# Mutating a minibinder against Giardia ribosomal protein L31e

Our starting design was a 73-residue helical minibinder, modelled with its first and third helices against ribosomal protein L31e from Giardia.

Target sequence: MGIVYEHTIRLNKAVRGKPSKKAAPIAIRAIRAQVEKLAKVEDVRLDPSVNVFVWSRGIRHVPRRIRLEVRLEGDDEHKFAYVINKDVENFKHLTTEKKGSEDGSE

Starting binder: DLKKEFLIALGDLQDQLDYEKYYGDPNYAKEIISSYNYAKKLAEKLKKDNVEEMMEYAEEEFNEFLKKLKKLQ

Computed backbone of the complex, before any changes:
Amino acid sequence: MGIVYEHTIRLNKAVRGKPSKKAAPIAIRAIRAQVEKLAKVEDVRLDPSVNVFVWSRGIRHVPRRIRLEVRLEGDDEHKFAYVINKDVENFKHLTTEKKGSEDGSE
Amino acid sequence: DLKKEFLIALGDLQDQLDYEKYYGDPNYAKEIISSYNYAKKLAEKLKKDNVEEMMEYAEEEFNEFLKKLKKLQ
């Protein structure tokens, strides 16, 4: 399993209209939900780098955007997505990308 | 870095609490309690205004876990 996605989530939009005192937990849940749709899996596992980035400004103030590397792993009956923060300096012109092939491996 | 270690511990705790269906497993419940105590220990070593609100959230979620754990017994 060598499929890797790169995807940007607008965290400020994901928490808009939600209680600000829970913005960081809500952003984490939004990341899981968007990755579930992107990779078509129910099992989403976050690398610590994602939590560190999202919580880095406290619970009320999330970063505006996060760039994710999403690695699709497992077999057809036990697929999961592993999500890593792609710590980019500039989010401009970044689009959702799918890389790799099913015959590739990590 | 103590703050980075705290944020990792807090994220681990949140991930563990998301799997409510496993609360009835004694080993899993013990891990949640251990994770909470570890995060709290790190928060007490940090400057309180840096992490205070994050630990208020963690404590609220942990207390809800304890209530649910009692209902399973």
């Amino acid at each position: 399993m060598g499929i890797v996605y790169e995807h940007t989530i607008r965290l400020n939009k994901a928490v808009r209209g939600k209680p600000s005192k829970k913005a960081a937990p809500i952003a984490i849940r939004a990341i899981r939900a968007q990755v579930e749709k992107l990779a078509k899996v129910e099992d989403v596992r976050l690398d610590p780098s994602v939590n560190v980035f999202v919580w880095s400004r406290g619970i009320r103030h999330v970063p505006r955007r996060i760039r994710l590397e999403v690695r699709l792993e497992g077999d057809d009956e036990h697929k999961f997505a592993y999500v890593i923060n792609k710590d980019v300096e500039n989010f401009k012109h970044l689009t959702t990308e799918k890389k790799g092939s099913e015959d590739g491996s990590e | 870095d103590l703050k980075k270690e705290f944020l990792i511990a807090l994220g681990d705790l949140q991930d563990q609490l998301d799997y409510e269906k496993y609360y009835g497993d004694p080993n899993y419940a013990k891990e949640i309690i251990s994770s909470y105590n570890y995060a709290k220990k790190l928060a007490e070593k940090l400057k309180k205004d840096n992490v205070e609100e994050m630990m208020e959230y963690a404590e609220e979620e942990f207390n809800e876990f304890l209530k649910k754990l009692k209902k399973l017994q």

The binder's L7, L10, M54 and Y57 gathered around the target's W55. Further along helix 1, D15 and D18 formed salt bridges with the target's R32, while E53 on helix 3 paired with the target's R60.

All the structures and effects here came from computation, and none was measured in an experiment. Each mutant was built on, and compared with, the best design so far, which we call the template.

## Q to L at position 14, K to N at position 30

Q14, on helix 1, lay against the target's P25 and I28 and hydrogen-bonded to W55. K30, on helix 2, had no lasting target contact.

Together, the mutations were predicted to strengthen binding, and this mutant became the template. L14 packed against W55, and N30 stayed off the interface. The binder's D15 gained a hydrogen bond to the target's N51, while Y57 lost one to the target's R29. Leucine may suit the greasy tryptophan ring better, though neither mutation was tested alone.

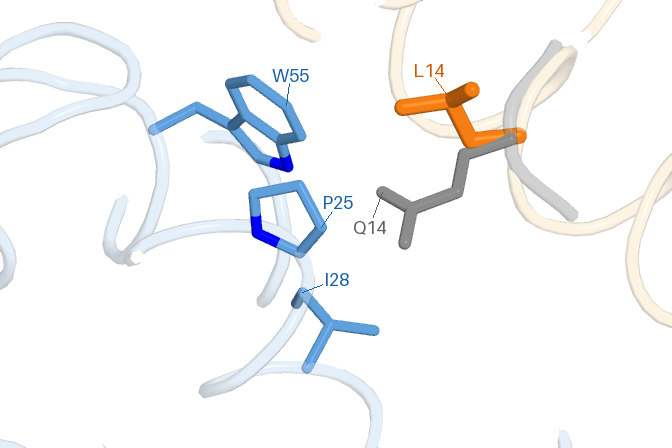
Q to L at position 14 beside target P25, I28 and W55, with the old side chain gray, the new one orange and target residues blue. In every panel, a dashed line is a polar contact in that particular model; only those that persist from model to model count as bonds in the text.

## Y to K at position 22

The binder's Y22, on helix 1, made no consistent contact with the target.

This mutation was predicted to strengthen binding, and it was carried forward. The lysine formed a salt bridge with the target's E36, lay along E42 and hydrogen-bonded to its backbone. A long, positive side chain apparently reached an acidic patch that tyrosine had left unused.

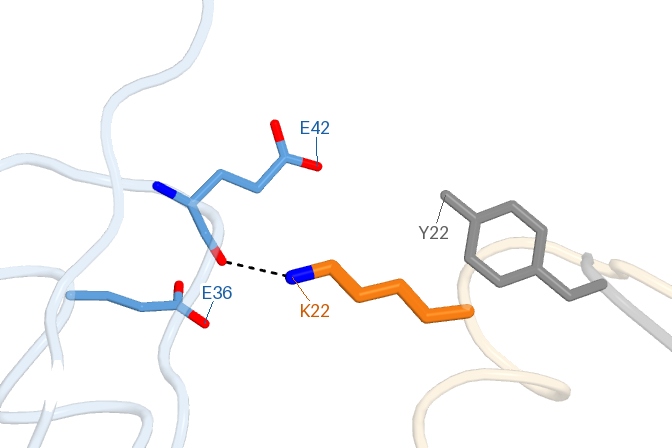
Y to K at position 22 near target E36 and E42, with the old binder laid onto the new pose.

## I to P at position 8, L to Y at 10, K to L at 22, Y to N at 57

I8 rested on the target's P48 and V52, L10 touched W55, and the binder's K22 held the acidic patch. Y57 lay against the target's own K22, along with P25, W55 and I59.

Binding was predicted to weaken greatly, so the template stayed. The mutant could not be placed reliably, leaving no new contacts to read. Proline disrupts helices, leucine cannot form a salt bridge, and asparagine offers little packing surface, so several causes were plausible.

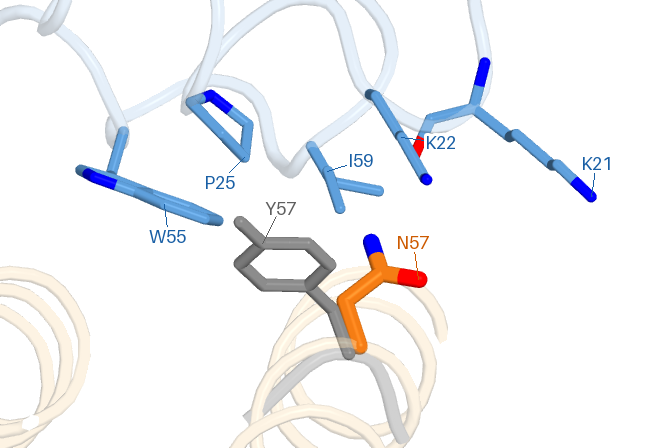
Y to N at position 57 near target K21, K22, P25, W55 and I59, with the mutant laid onto the earlier design's pose.

## L to I at position 14, Y to M at position 57

L14 and Y57 both touched the target's W55, with the tyrosine also reaching its K22, P25 and I59.

The pair was predicted to weaken binding sharply and was dropped. I14 only grazed W55, and M57 lost the target's K22 while keeping its other neighbours. A new salt bridge from the binder's E61 to the target's R29 did not compensate. Isoleucine's early branching, the missing aromatic ring, or both may have loosened the packing.

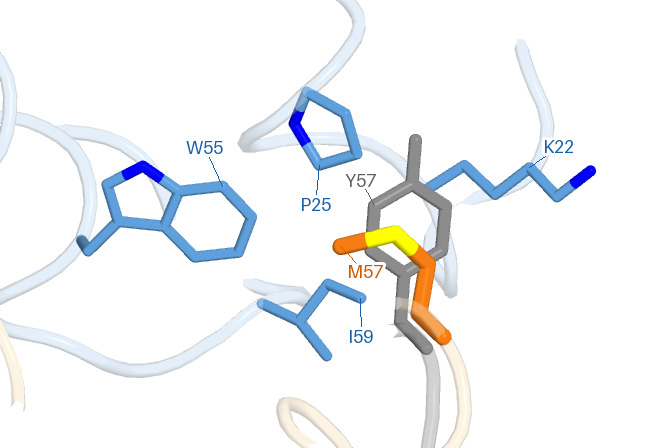
Y to M at position 57, with target K22, P25, W55 and I59.

## K to R at position 3

K3, near the start of helix 1, hydrogen-bonded to the backbone of the target's S56.

Predicted binding was essentially unchanged, and the template kept its lysine. Arginine made the same bond, as one long, positive donor might when replacing another. Salt bridges from the binder's D18 and E61 to the target's R29 appeared without evident benefit.

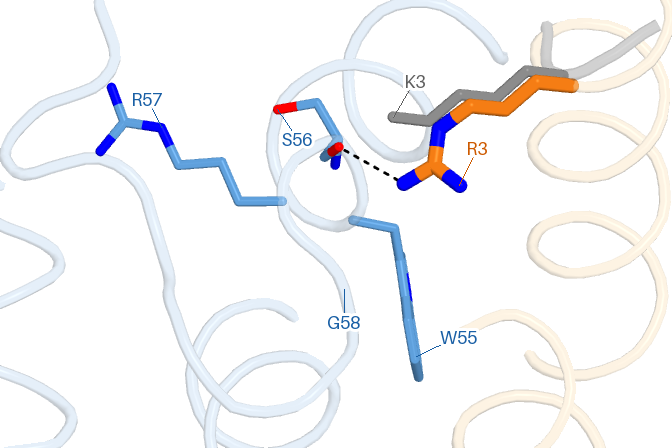
K to R at position 3, with target W55, S56, R57 and G58.

## K to R at position 3, D to E at 18, K to R at 21, Y to F at 23

Along helix 1, K3 bonded to the target's S56 backbone and D18 paired with R32. K21 had no stable contact, and Y23 just brushed the target's E42 and D43.

This combination was predicted to strengthen binding, and all four mutations entered the template. R3 kept the backbone bond, R21 stayed free, and E18 lay against R32 without the salt bridge. F23 settled onto E42 and D43. That closer packing may have helped, but only the arginine at position 3 had been tested alone, with little effect.

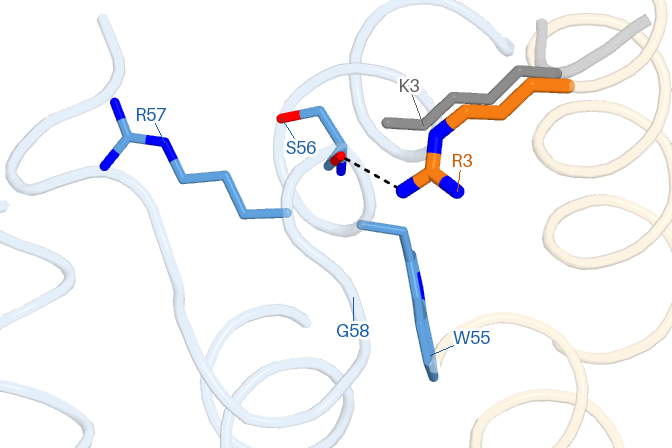
K to R at position 3, shown beside target W55, S56, R57 and G58.

## K to S at position 41

K41 sat on helix 2, without a regular target partner.

The prediction showed no real change in binding, and the mutation was not kept. Serine made no lasting contact either, as expected away from the interface.

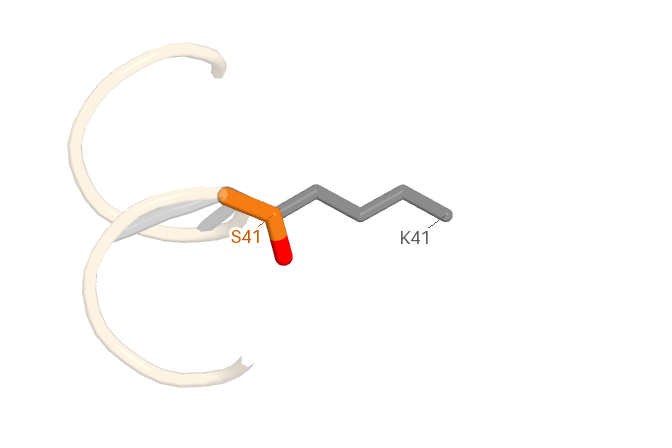
K to S at position 41, with no target residue close enough to be drawn.

## L to F at position 7, G to N at position 11

L7 packed against the target's V52 and W55. One turn along, G11 lightly touched N51.

A large weakening of binding was predicted, and the template stood. F7 kept leucine's partners, while N11 met the target's P48 and hydrogen-bonded to N51 and the L46 backbone. The binder's E61 also paired with R29. But R3 lost its bond to S56, D15 its bond to N51, and I8 its contact with V52. The added bulk may have displaced helix 1, so that new contacts came at the cost of established ones.

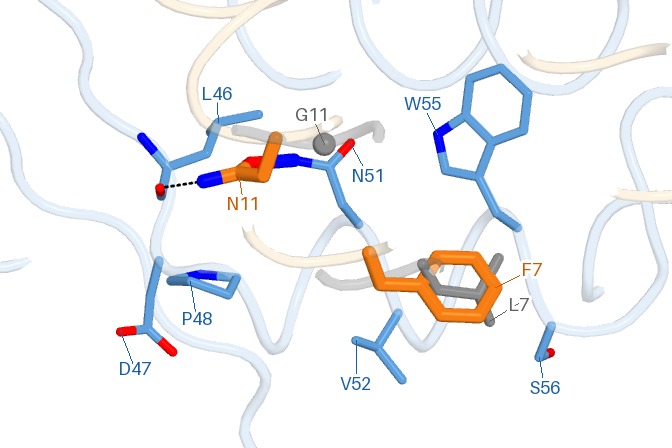
L to F at position 7 and G to N at position 11, with target L46, D47, P48, N51, V52, W55 and S56.

## K to Y at position 22, M to R at position 54

The binder's K22 engaged the target's E36 and E42, while M54, on helix 3, lay over W55, G58 and I59.

These mutations were predicted to weaken binding substantially and were discarded. Tyrosine again found no firm partner. R54 kept methionine's neighbours and added a hydrogen bond to the W55 backbone, and L7 reached the target's S56. Undoing the earlier gain at position 22 probably hurt, and a charge in the hydrophobic cluster may have added to the cost.

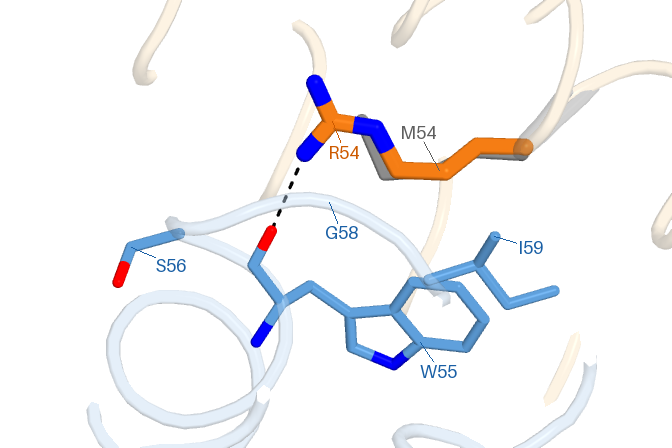
M to R at position 54, with target W55, S56, G58 and I59.

## K to Y at position 4, Y to H at position 19

K4 skimmed the target's V52, and Y19 was similarly loose against D43.

Binding was predicted to stay about level, so neither mutation was retained. Y4 packed onto V52 as the binder's I8 lost it, perhaps an even trade. H19 remained marginal.

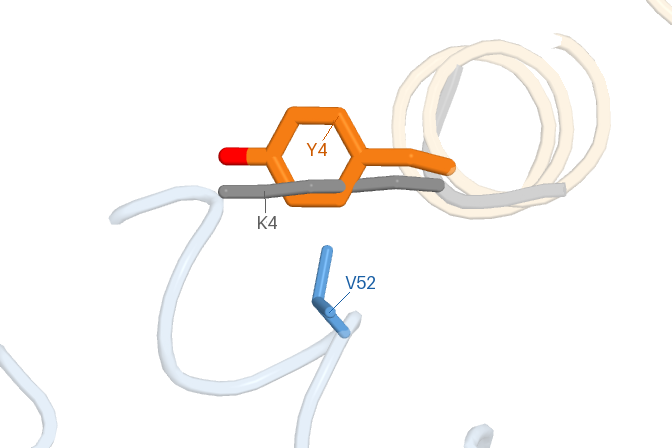
K to Y at position 4, with target V52.

## I to V at position 8

I8 spanned the target's P48 and V52.

Shortening it made little difference to predicted binding, and the template kept isoleucine. Valine held P48 but no longer reached V52, suggesting that this contact was dispensable.

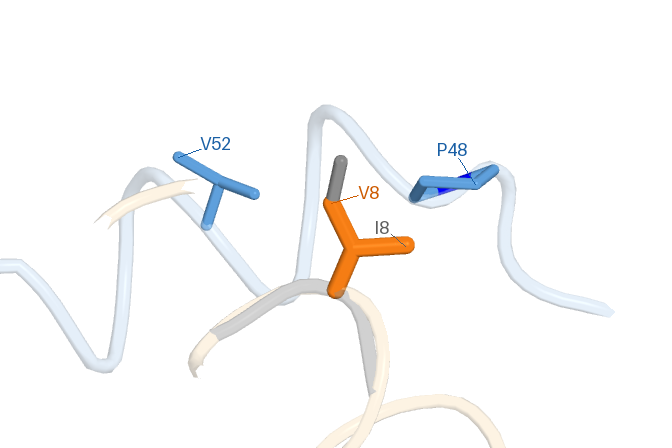
I to V at position 8, with target P48 and V52.

## L to V at position 7, Y to A at position 19

L7 sat against the target's V52 and W55, while Y19 hardly reached D43.

This mutant was predicted to weaken binding and was set aside. V7 kept both partners, A19 had none, and the binder's Y57 came off W55. A shorter residue at position 7 may have unsettled the cluster around the tryptophan, though the alanine could also have contributed.

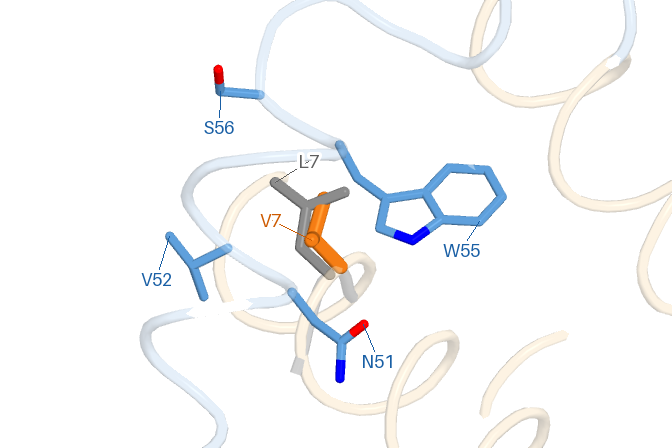
L to V at position 7, with target N51, V52, W55 and S56.

## D to L at position 15

D15 formed a salt bridge with the target's R32 and a hydrogen bond with N51.

On its own, this mutation was predicted to weaken binding severely, so aspartate stayed. Leucine made only glancing contact with R32 and L46. The binder's K22 also stopped packing against E42, and F23 against D43. The carboxylate probably anchored this stretch of helix through polar bonds that leucine cannot make.

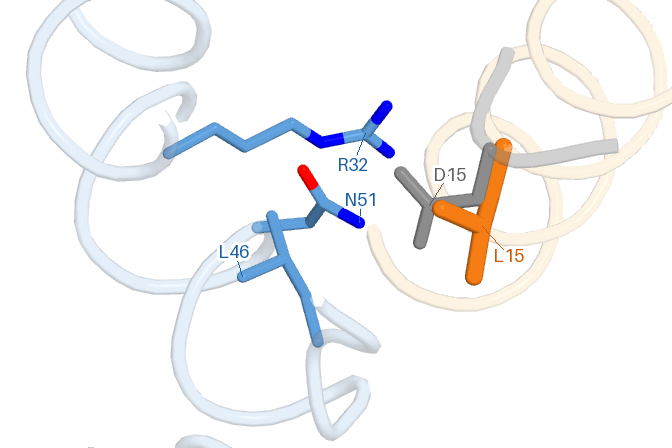
D to L at position 15, with target R32, L46 and N51.

## L to A at position 7, E to F at 18, E to R at 53, M to L at 54

L7 touched the target's V52 and W55, and E18 lay against R32. E53 rested on I59 and paired with R60, while M54 covered W55, G58 and I59.

The prediction was for much weaker binding, and the template remained. F18 and L54 preserved their contacts, but A7 lost W55, and R53 put a positive charge beside the target's R60. The binder's Y57 also left W55, and R3 lost its S56 bond. Repulsion and poorer packing were both likely contributors.

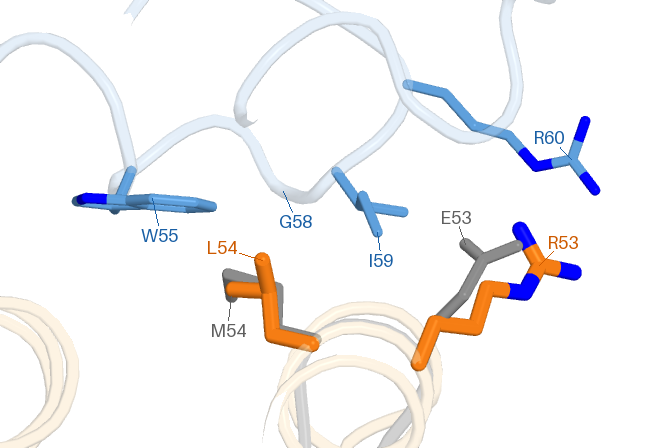
M to L at position 54 and E to R at position 53, with target W55, G58, I59 and R60.

## R to Q at position 3, Y to F at position 57

R3 bonded to the target's S56 backbone, and Y57 lay against its K22, P25, W55 and I59.

No appreciable shift in binding was predicted, and the template was unchanged. Q3 only brushed S56, while F57 kept all of tyrosine's partners. Neither the backbone bond nor the tyrosine hydroxyl seemed essential.

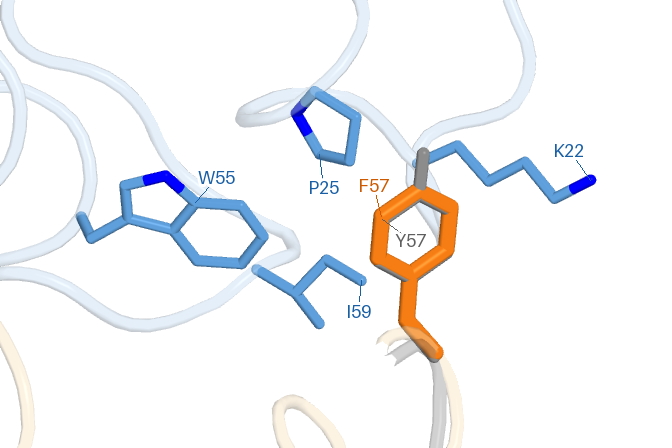
Y to F at position 57, with target K22, P25, W55 and I59.

## R to Y at position 3, L to M at 7, E to T at 18, F to L at 23

R3 held the target's S56 backbone, L7 met V52 and W55, E18 touched R32, and F23 rested on E42 and D43.

Binding was predicted to weaken drastically, and the mutations were left behind. Y3 skimmed W55, S56 and G58, M7 added S56 to leucine's partners, and T18 stayed on R32. L23 lost contact, and the binder's K22 let go of both E36 and E42. Releasing the acidic patch may explain the result, though no single mutation could be blamed.

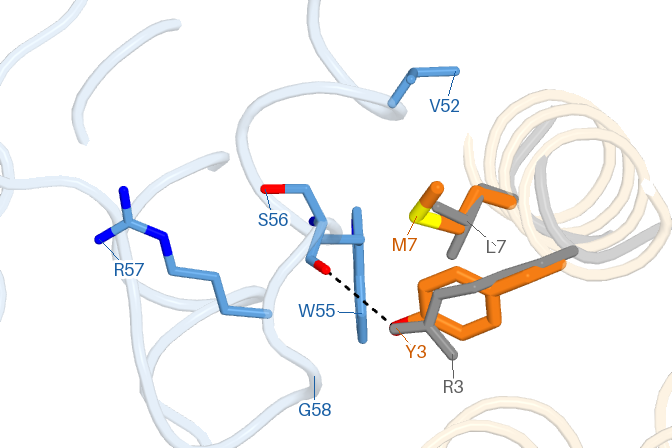
L to M at position 7 and R to Y at position 3, with target V52, W55, S56, R57 and G58.

## What this target wants from a binder

The best design overall was the sixth mutant: DLRKEFLIALGDLLDQLEYERKFGDPNYANEIISSYNYAKKLAEKLKKDNVEEMMEYAEEEFNEFLKKLKKLQ

It carried R3, L14, E18, R21, K22, F23 and N30. Its interface was modelled with confidence, and it was predicted to bind far more strongly than the starting design.

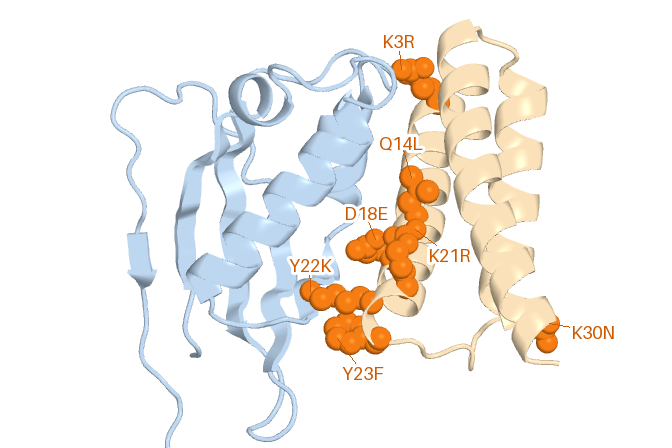
The whole final complex, with the target pale blue, the binder pale orange and side chains that differ from the start as orange spheres.

The predictions favored a hydrophobic cluster around the target's W55, built from leucines at binder positions 7, 10 and 14, methionine at 54 and an aromatic ring at 57. Every mutant that replaced L7 fared worse, although each carried other mutations too.

Around that cluster, they favored complementary charges. The clearest evidence, from single mutations, supported aspartate at 15 for the target's R32 and N51, and lysine at 22 for its E36 and E42. Glutamate at 53 facing R60, and phenylalanine at 23 against E42 and D43, had less direct support. Binder positions 3, 4, 8, 19 and 41 tolerated at least some change.

The predictions argued against removing the charges at 15 and 22 and, more tentatively, against proline within helix 1, extra bulk at 7 and 11, or a positive charge facing the target's R60.